Scientist: The target is a helix-turn-helix domain-containing protein from Alistipes, and the site spans several helices and their connecting loops. The binder is an antibody Fv, numbered sequentially along each chain.

Target: MKPRSPKRVNNSLTSAVAWKLKQLRVAKGFSQEYVKENTGVNIQRSESSTTTVSLITLDILCKFYGTSLKEFFNELDIE

Starting design: VH: EVQLVESGGGLVQPGGSLRLSCAASGFTIKKSIMNWVRQAPGKGLEWVANIVPEEDYIYYVDSVRGRFTISRDNAKNSLYLQMNSLRAEDTAVYYCARFDYYGTFNKANQRFYWGQGTLVTVSS VL: DIQMTQSPSTLSASVGDRVTITCRASQSIFSNVAWYQQKPRKAPKLLIYKASNLESGVPSRFSGSGSGTEFTLTISSLQPDDFATYYCQQDFVKPYTFGGGTKVEIK

Here is the predicted structure of the unmutated complex.
């Protein structure tokens, strides 16, 4: 019986996503608690450099910040 | 019913002080981003200051930084603007405004909800 | 800070006219624009949010368009109740700045 696949990890991508999410929130002028209250997303965890964020969560947050997934990745600084 | 009622405006000499109050009802000010927006006579709207839930994030327009202090009292459900060292250019109607999302979960539907305003006149 | 440049500052029109007001942002704000109507001694009233969405209870003769840096409010057929001052506001990033306003006067 095959063991379950390990969780996918990419620390460079995770850090870049976390940083960009924080910059969007700060630019908008929102606290972490305000974002959590209005979206249900645990934003503290999403802004952690060690946490993988789902595409659905990113879509929710991007729309909440007035941008889009397309623009989010266009501006993301990754290799 | 959401209501915002401003008070505390009046006539003051240059260099003087006033404290504006905004009583909120129909929502909890503790959970809302609250703002002061002003409008000089015959002029446009100017955002002045905001305070974000948990009071860790306060922002002022540069022209009032160091002279105005925004605050709130969650127990009284009220917002305040302490205005010191007033200048003639601070003469305006001051609006209390709630910035929040409205209705069901429309995350793109941001809007300001406005009070009726209170007039501050700074004149010799 | 994002500057919002609104034009014209004053506009004269007759009942039934199509009225167009323009607002330009100093940088891309995507669709994060609200339009307000303000009558003398009254607080601003929301007309359009997110550039093109009509607020509930606002007449359908009002419409908004644009994205990026250029935005337009249109009144398709001006009515007597529509003479007022109109403001755009960006609500993308703090501080949430306003345009200078457009006073619409009936000829």
């Amino acid at each position: 019986m095959k063991p379950r696949s390990p969780k996918r990890v990419n620390n460079s991508l995770t850090s870049a996503v976390a940083w960009k999410l924080k910059q969007l929130r700060v630019a908008k002028g929102f606290s972490q608690e305000y974002v959590k209250e209005n979206t249900g997303v645990n934003i503290q965890r999403s802004e952690s450099s060690t946490t993988t964020v789902s595409l659905i969560t990113l879509d929710i947050l991007c729309k909440f910040y007035g941008t889009s997934l397309k623009e989010f990745f266009n501006e993301l600084d990754i290799e | 019913e959401v209501q915002l009622v401003e008070s505390g405006g009046g006539l003051v000499q240059p260099g003087g002080s006033l404290r504006l109050s905004c009583a909120a009802s129909g929502f909890t000010i503790k959970k809302s981003i609250m703002n002061w927006v002003r409008q000089a006579p015959g002029k446009g709207l100017e955002w002045v200051a905001n305070i974000v839930p948990e009071e860790d994030y306060i922002y002022y327009v540069d022209s009032v930084r160091g002279r105005f202090t925004i605050s709130r009292d969650n127990a009284k459900n009220s917002l305040y603007l302490q205005m010191n060292s007033l200048r003639a250019e601070d003469t305006a109607v001051y609006y209390c405004a709630r910035f929040d999302y409205y209705g069901t979960f429309n995350k793109a539907n941001q809007r300001f909800y406005w009070g009726q305003g209170t007039l501050v006149t700074v004149s010799s | 800070d994002i500057q919002m440049t609104q034009s014209p500052s004053t506009l004269s029109a007759s009942v039934g006219d199509r009225v167009t007001i323009t607002c330009r942002a100093s940088q891309s704000i995507f669709s994060n624009v609200a339009w307000y109507q303000q009558k003398p001694r009254k607080a601003p009233k929301l007309l359009i949010y997110k550039a093109s969405n009509l607020e509930s209870g606002v007449p359908s003769r009002f419409s908004g368009s644009g994205s990026g840096t250029e935005f337009t409010l249109t009144i398709s057929s001006l009515q007597p109740d529509d003479f007022a001052t109109y403001y755009c506001q960006q609500d993308f990033v703090k501080p949430y700045t306003f345009g200078g306003g457009t006073k619409v006067e009936i000829k």

Colleague: Every statement about binding rests on a computed assessment of a modelled interface, so neither structures nor outcomes are measured. In the starting design, our first baseline, VH covers target Phe30, Tyr34 and Phe64, while VL hydrogen-bonds to target Ala27, Lys28 and Gly66.

Scientist: What does VL K94W/Y96W do?

Colleague: It is expected to reduce affinity greatly. In CDR-L3, Lys94 and Tyr96 originally hydrogen-bond to the backbone of target Ala27 and Lys28, respectively. Two tryptophans may crowd that spot, but the variant has no reliable pose.

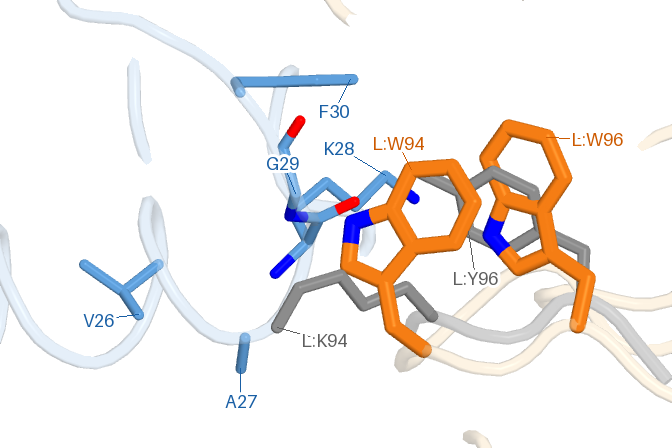
VL K94W/Y96W is overlaid on the baseline pose near target Ala27 and Lys28, with old side chains gray, new ones orange and target residues blue. Each close-up shows one of several predicted models, with close polar atoms joined by dashes; some don't hold up in repeat predictions, and the text doesn't count them.

Scientist: And VH I33L with VL N32Q/V93F?

Colleague: This variant is expected to reduce affinity sharply. In the baseline, VH Ile33 rests against target Phe30 and Tyr34, VL Asn32 bonds to the target's Gly66 backbone, and VL Val93 touches target Ala27. The new placement is uncertain, and no single mutation can be blamed.

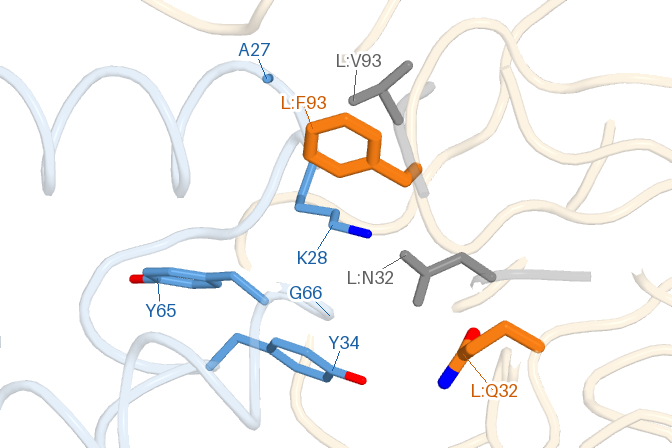
VL N32Q/V93F appears with target Ala27 and Gly66.

Scientist: What about VH P53Y?

Colleague: A large reduction in affinity is expected. Pro53 in CDR-H2 lies against target Tyr34. Tyrosine may be too bulky or alter the loop's shape, though no dependable pose shows which.

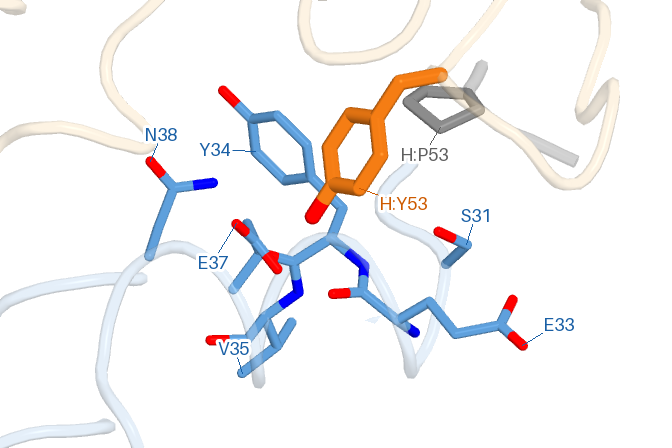
VH P53Y is overlaid on the baseline pose beside target Glu33 and Tyr34.

Scientist: How does VH P53A/Y101V with VL F92A fare?

Colleague: It is expected to reduce affinity severely. The mutations trim rings that meet the target: VH Pro53 at Tyr34, VH Tyr101 at Asn38 and Phe64, and VL Phe92 at Gly66. Lost packing is plausible, but the variant cannot be placed confidently.

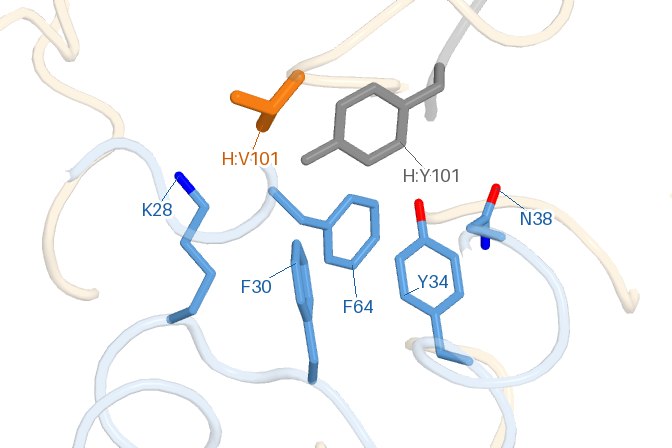
VH Y101V is overlaid on the baseline pose near target Asn38 and Phe64.

Scientist: And VH Y101T with VL K94I?

Colleague: This pair is expected to enhance affinity and becomes the baseline. In CDR-H3, Thr101 gives up target Asn38, keeps Phe64 and adds a hydrogen bond to Tyr34. VL Ile94 retains lysine's contacts with target Ala27 and Gly29 and also packs against Lys28, although VL Phe92 loses its hold on target Lys28 and Gly66. The new bond may help, as may removing a positive charge near target Lys28.

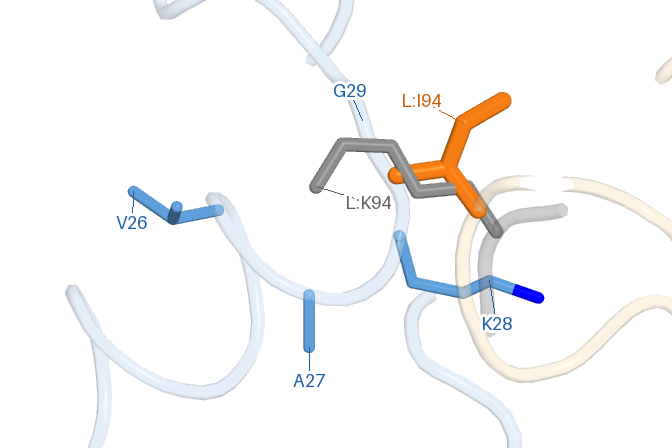
VL K94I is shown with target Ala27, Lys28 and Gly29.

Scientist: What follows from VL F30I?

Colleague: It is expected to enhance affinity, so it is carried forward. Ile30 in CDR-L1 meets target Thr67 and Glu71 as phenylalanine does, and VL Tyr96 gains packing against target Lys28. Perhaps the smaller hydrophobic group lets VL settle better.

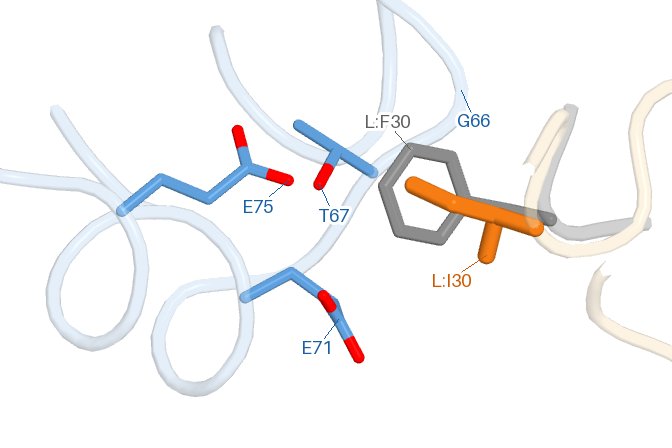
VL F30I is shown beside target Thr67 and Glu71.

Scientist: And VL I30T at the same position?

Colleague: That is expected to reduce affinity. Threonine exchanges the packing against target Thr67 and Glu71 for a hydrogen bond to the Gly66 backbone, suggesting that nonpolar contact is worth more here.

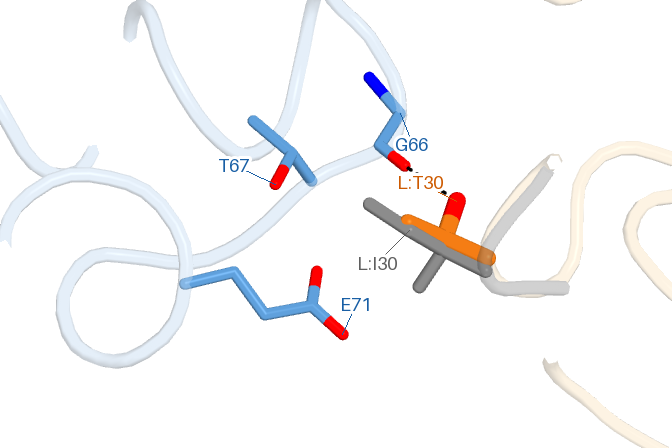
VL I30T appears with target Gly66, Thr67 and Glu71.

Scientist: What about VH F99E/N106R?

Colleague: Reduced affinity is expected from these CDR-H3 mutations. VH Phe99 packs against target Phe30, which glutamate only grazes. VH Asn106 brushes target Phe64, whereas arginine finds no lasting partner, and VH Gln110 loses its bond to that residue's backbone. A charge probably suits target Phe30 poorly, though the two mutations are not separated.

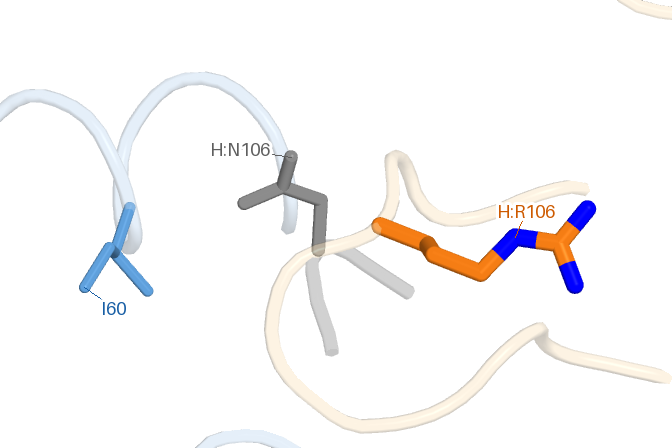
VH N106R is shown with target Ile60.

Scientist: What happens with VH E54G/E55D/K107S?

Colleague: Together they are expected to enhance affinity, giving a new baseline. Glu54 in CDR-H2 sits against the likewise negative target Glu33, which glycine scarcely reaches. VH Asp55 and Ser107 give up their predecessors' contacts with target Ser31 and Phe64, respectively. Relief of charge repulsion may outweigh those losses, but E54G is not tested alone.

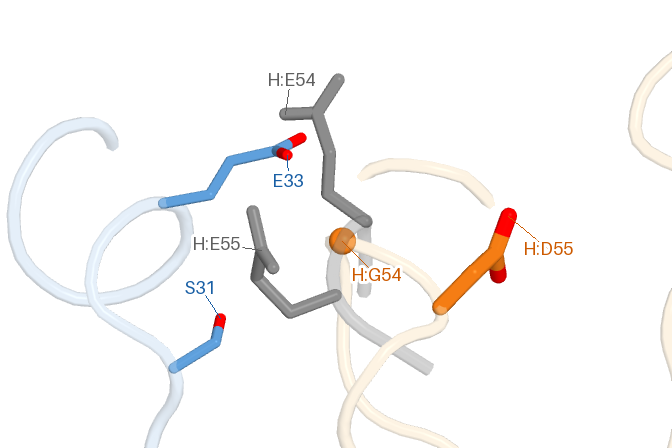
VH E54G/E55D appears with target Ser31 and Glu33.

Scientist: And VH F105Y/Q110G with VL F92N?

Colleague: The combination is expected to reduce affinity. VH Tyr105 loses phenylalanine's contact with target Ile60, and VH Gly110 lacks glutamine's hydrogen bonds to target Lys28 and the Phe64 backbone. VL position 92 makes only glancing contact either way, so the VH losses seem the likelier cause.

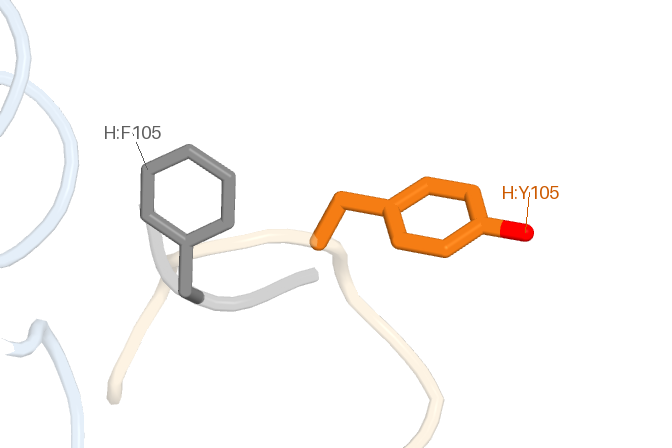
VH F105Y is shown with the baseline overlaid on the variant's pose and no target residue near enough to draw.

Scientist: How about VH V52Y?

Colleague: It is expected to reduce affinity greatly. Val52 in CDR-H2 nestles against target Phe30 and Ser31. A large ring probably cannot fit, although there is no trustworthy pose to confirm it.

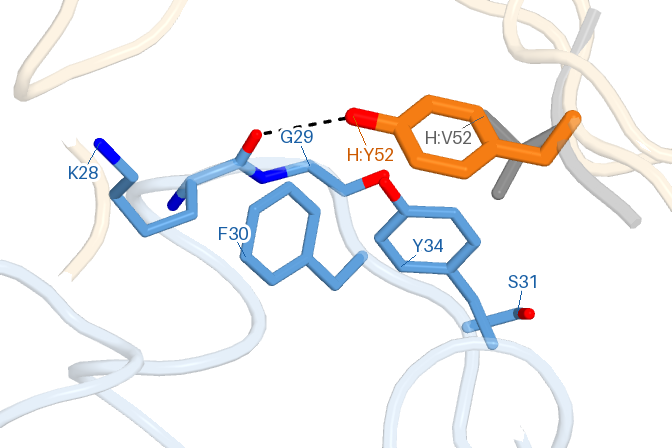
VH V52Y is shown near target Phe30 and Ser31.

Scientist: What does VL I94P do?

Colleague: A steep reduction in affinity is expected. Proline still touches target Lys28 but loses Gly29 and the backbone bond to Ala27, plausibly because it has no amide hydrogen to donate. VH Thr101 and Gln110 also lose their hydrogen bonds to the target, and new contacts from VH Tyr57 and VL Phe92 apparently cannot compensate.

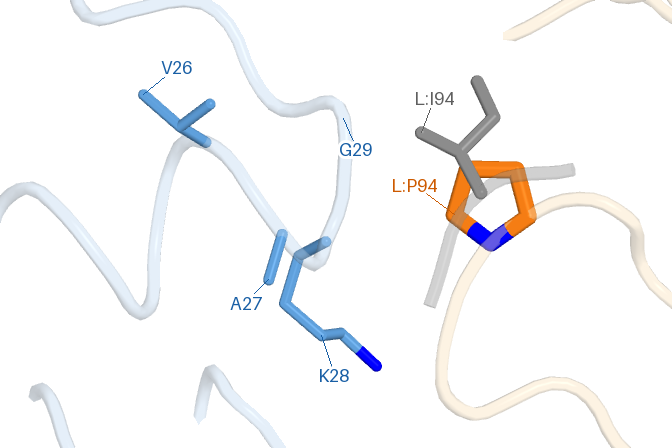
VL I94P appears with target Ala27, Lys28 and Gly29.

Scientist: And VH P53N with VL V93Y?

Colleague: This variant is expected to reduce affinity. VH Asn53 keeps proline's contacts with target Ser31, Glu33 and Tyr34 and adds a hydrogen bond to Glu37. VL Tyr93, like valine, meets target Ala27, while VH Val52 shifts from target Phe30 to Tyr34. These contacts do not clearly explain the decline.

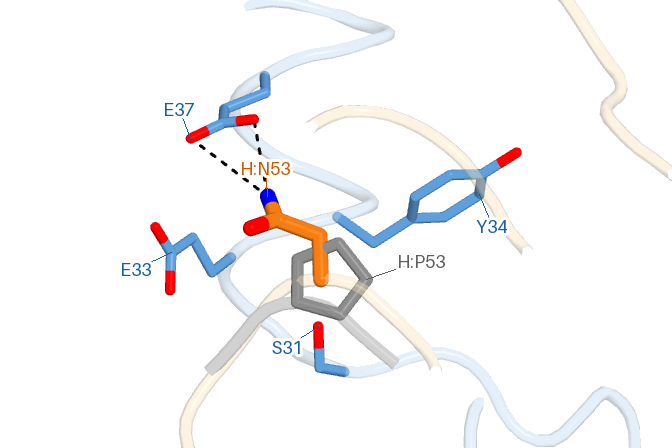
VH P53N is shown with target Tyr34 and Glu37.

Scientist: What about VH Y57H?

Colleague: Affinity is expected to stay about the same, and the baseline stands. Either ring at this CDR-H2 position rests against target Ser31.

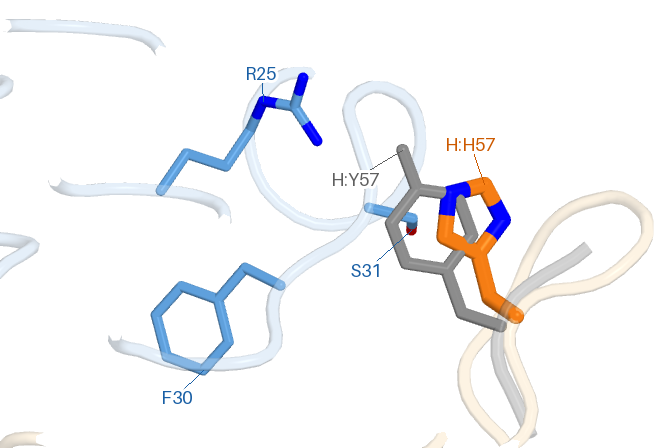
VH Y57H appears near target Arg25 and Ser31.

Scientist: And VH Y59V/A108F?

Colleague: Little change in affinity is expected, so neither mutation is kept. VH Val59 loses tyrosine's contact with target Gly29, while VH Phe108 adds target Ile60 to alanine's contacts with Lys63 and Phe64. The loss and gain may cancel.

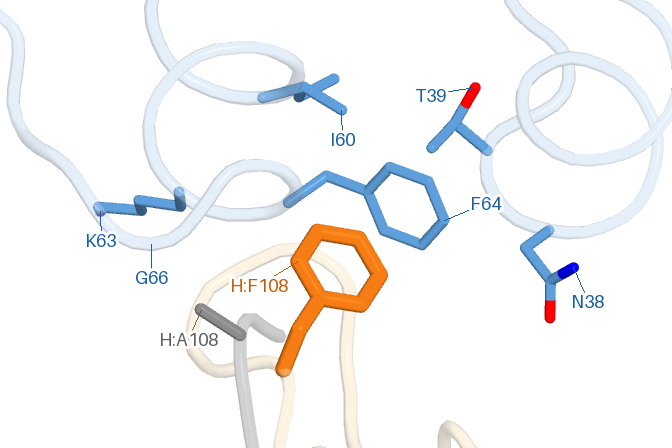
VH A108F is shown with target Ile60, Lys63 and Phe64.

Scientist: Which design is best overall?

Colleague: The one carrying VH E54G/E55D/Y101T/K107S and VL F30I/K94I. Its interface is confidently modelled, and together these mutations are expected to enhance affinity greatly over the start.

Final design: VH: EVQLVESGGGLVQPGGSLRLSCAASGFTIKKSIMNWVRQAPGKGLEWVANIVPGDDYIYYVDSVRGRFTISRDNAKNSLYLQMNSLRAEDTAVYYCARFDTYGTFNSANQRFYWGQGTLVTVSS VL: DIQMTQSPSTLSASVGDRVTITCRASQSIISNVAWYQQKPRKAPKLLIYKASNLESGVPSRFSGSGSGTEFTLTISSLQPDDFATYYCQQDFVIPYTFGGGTKVEIK

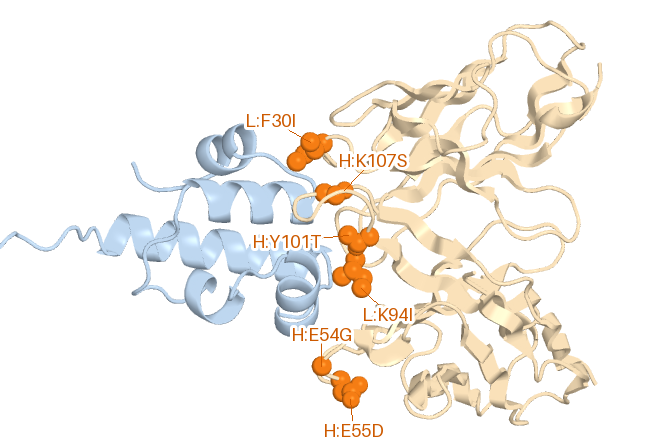
The final complex shows the target in pale blue and the binder in pale orange, with mutated side chains as orange spheres.

Scientist: So what does this target want from a binder?

Colleague: The predictions favor nonpolar packing around target Phe30 and Tyr34, supplied by VH Ile33, Val52, Pro53 and Phe99. They favor polar side chains at VH Thr101 and Gln110, bonding to target Tyr34 and Lys28, and isoleucine at VL positions 30 and 94. Further hydrogen bonds link VL Asn32 to target Gly66, the VL Ile94 backbone to target Ala27, and VL Asp91 and Tyr96 to target Lys28. VH positions 57, 59 and 108 appear more tolerant.

The predictions argue against tyrosine at VH 52 or 53, proline at VL 94 and threonine at VL 30. Less certainly, since those mutations come in groups, they discourage acidic side chains facing target Glu33 or Phe30, paired tryptophans in CDR-L3, and removing the VH Gln110 side chain.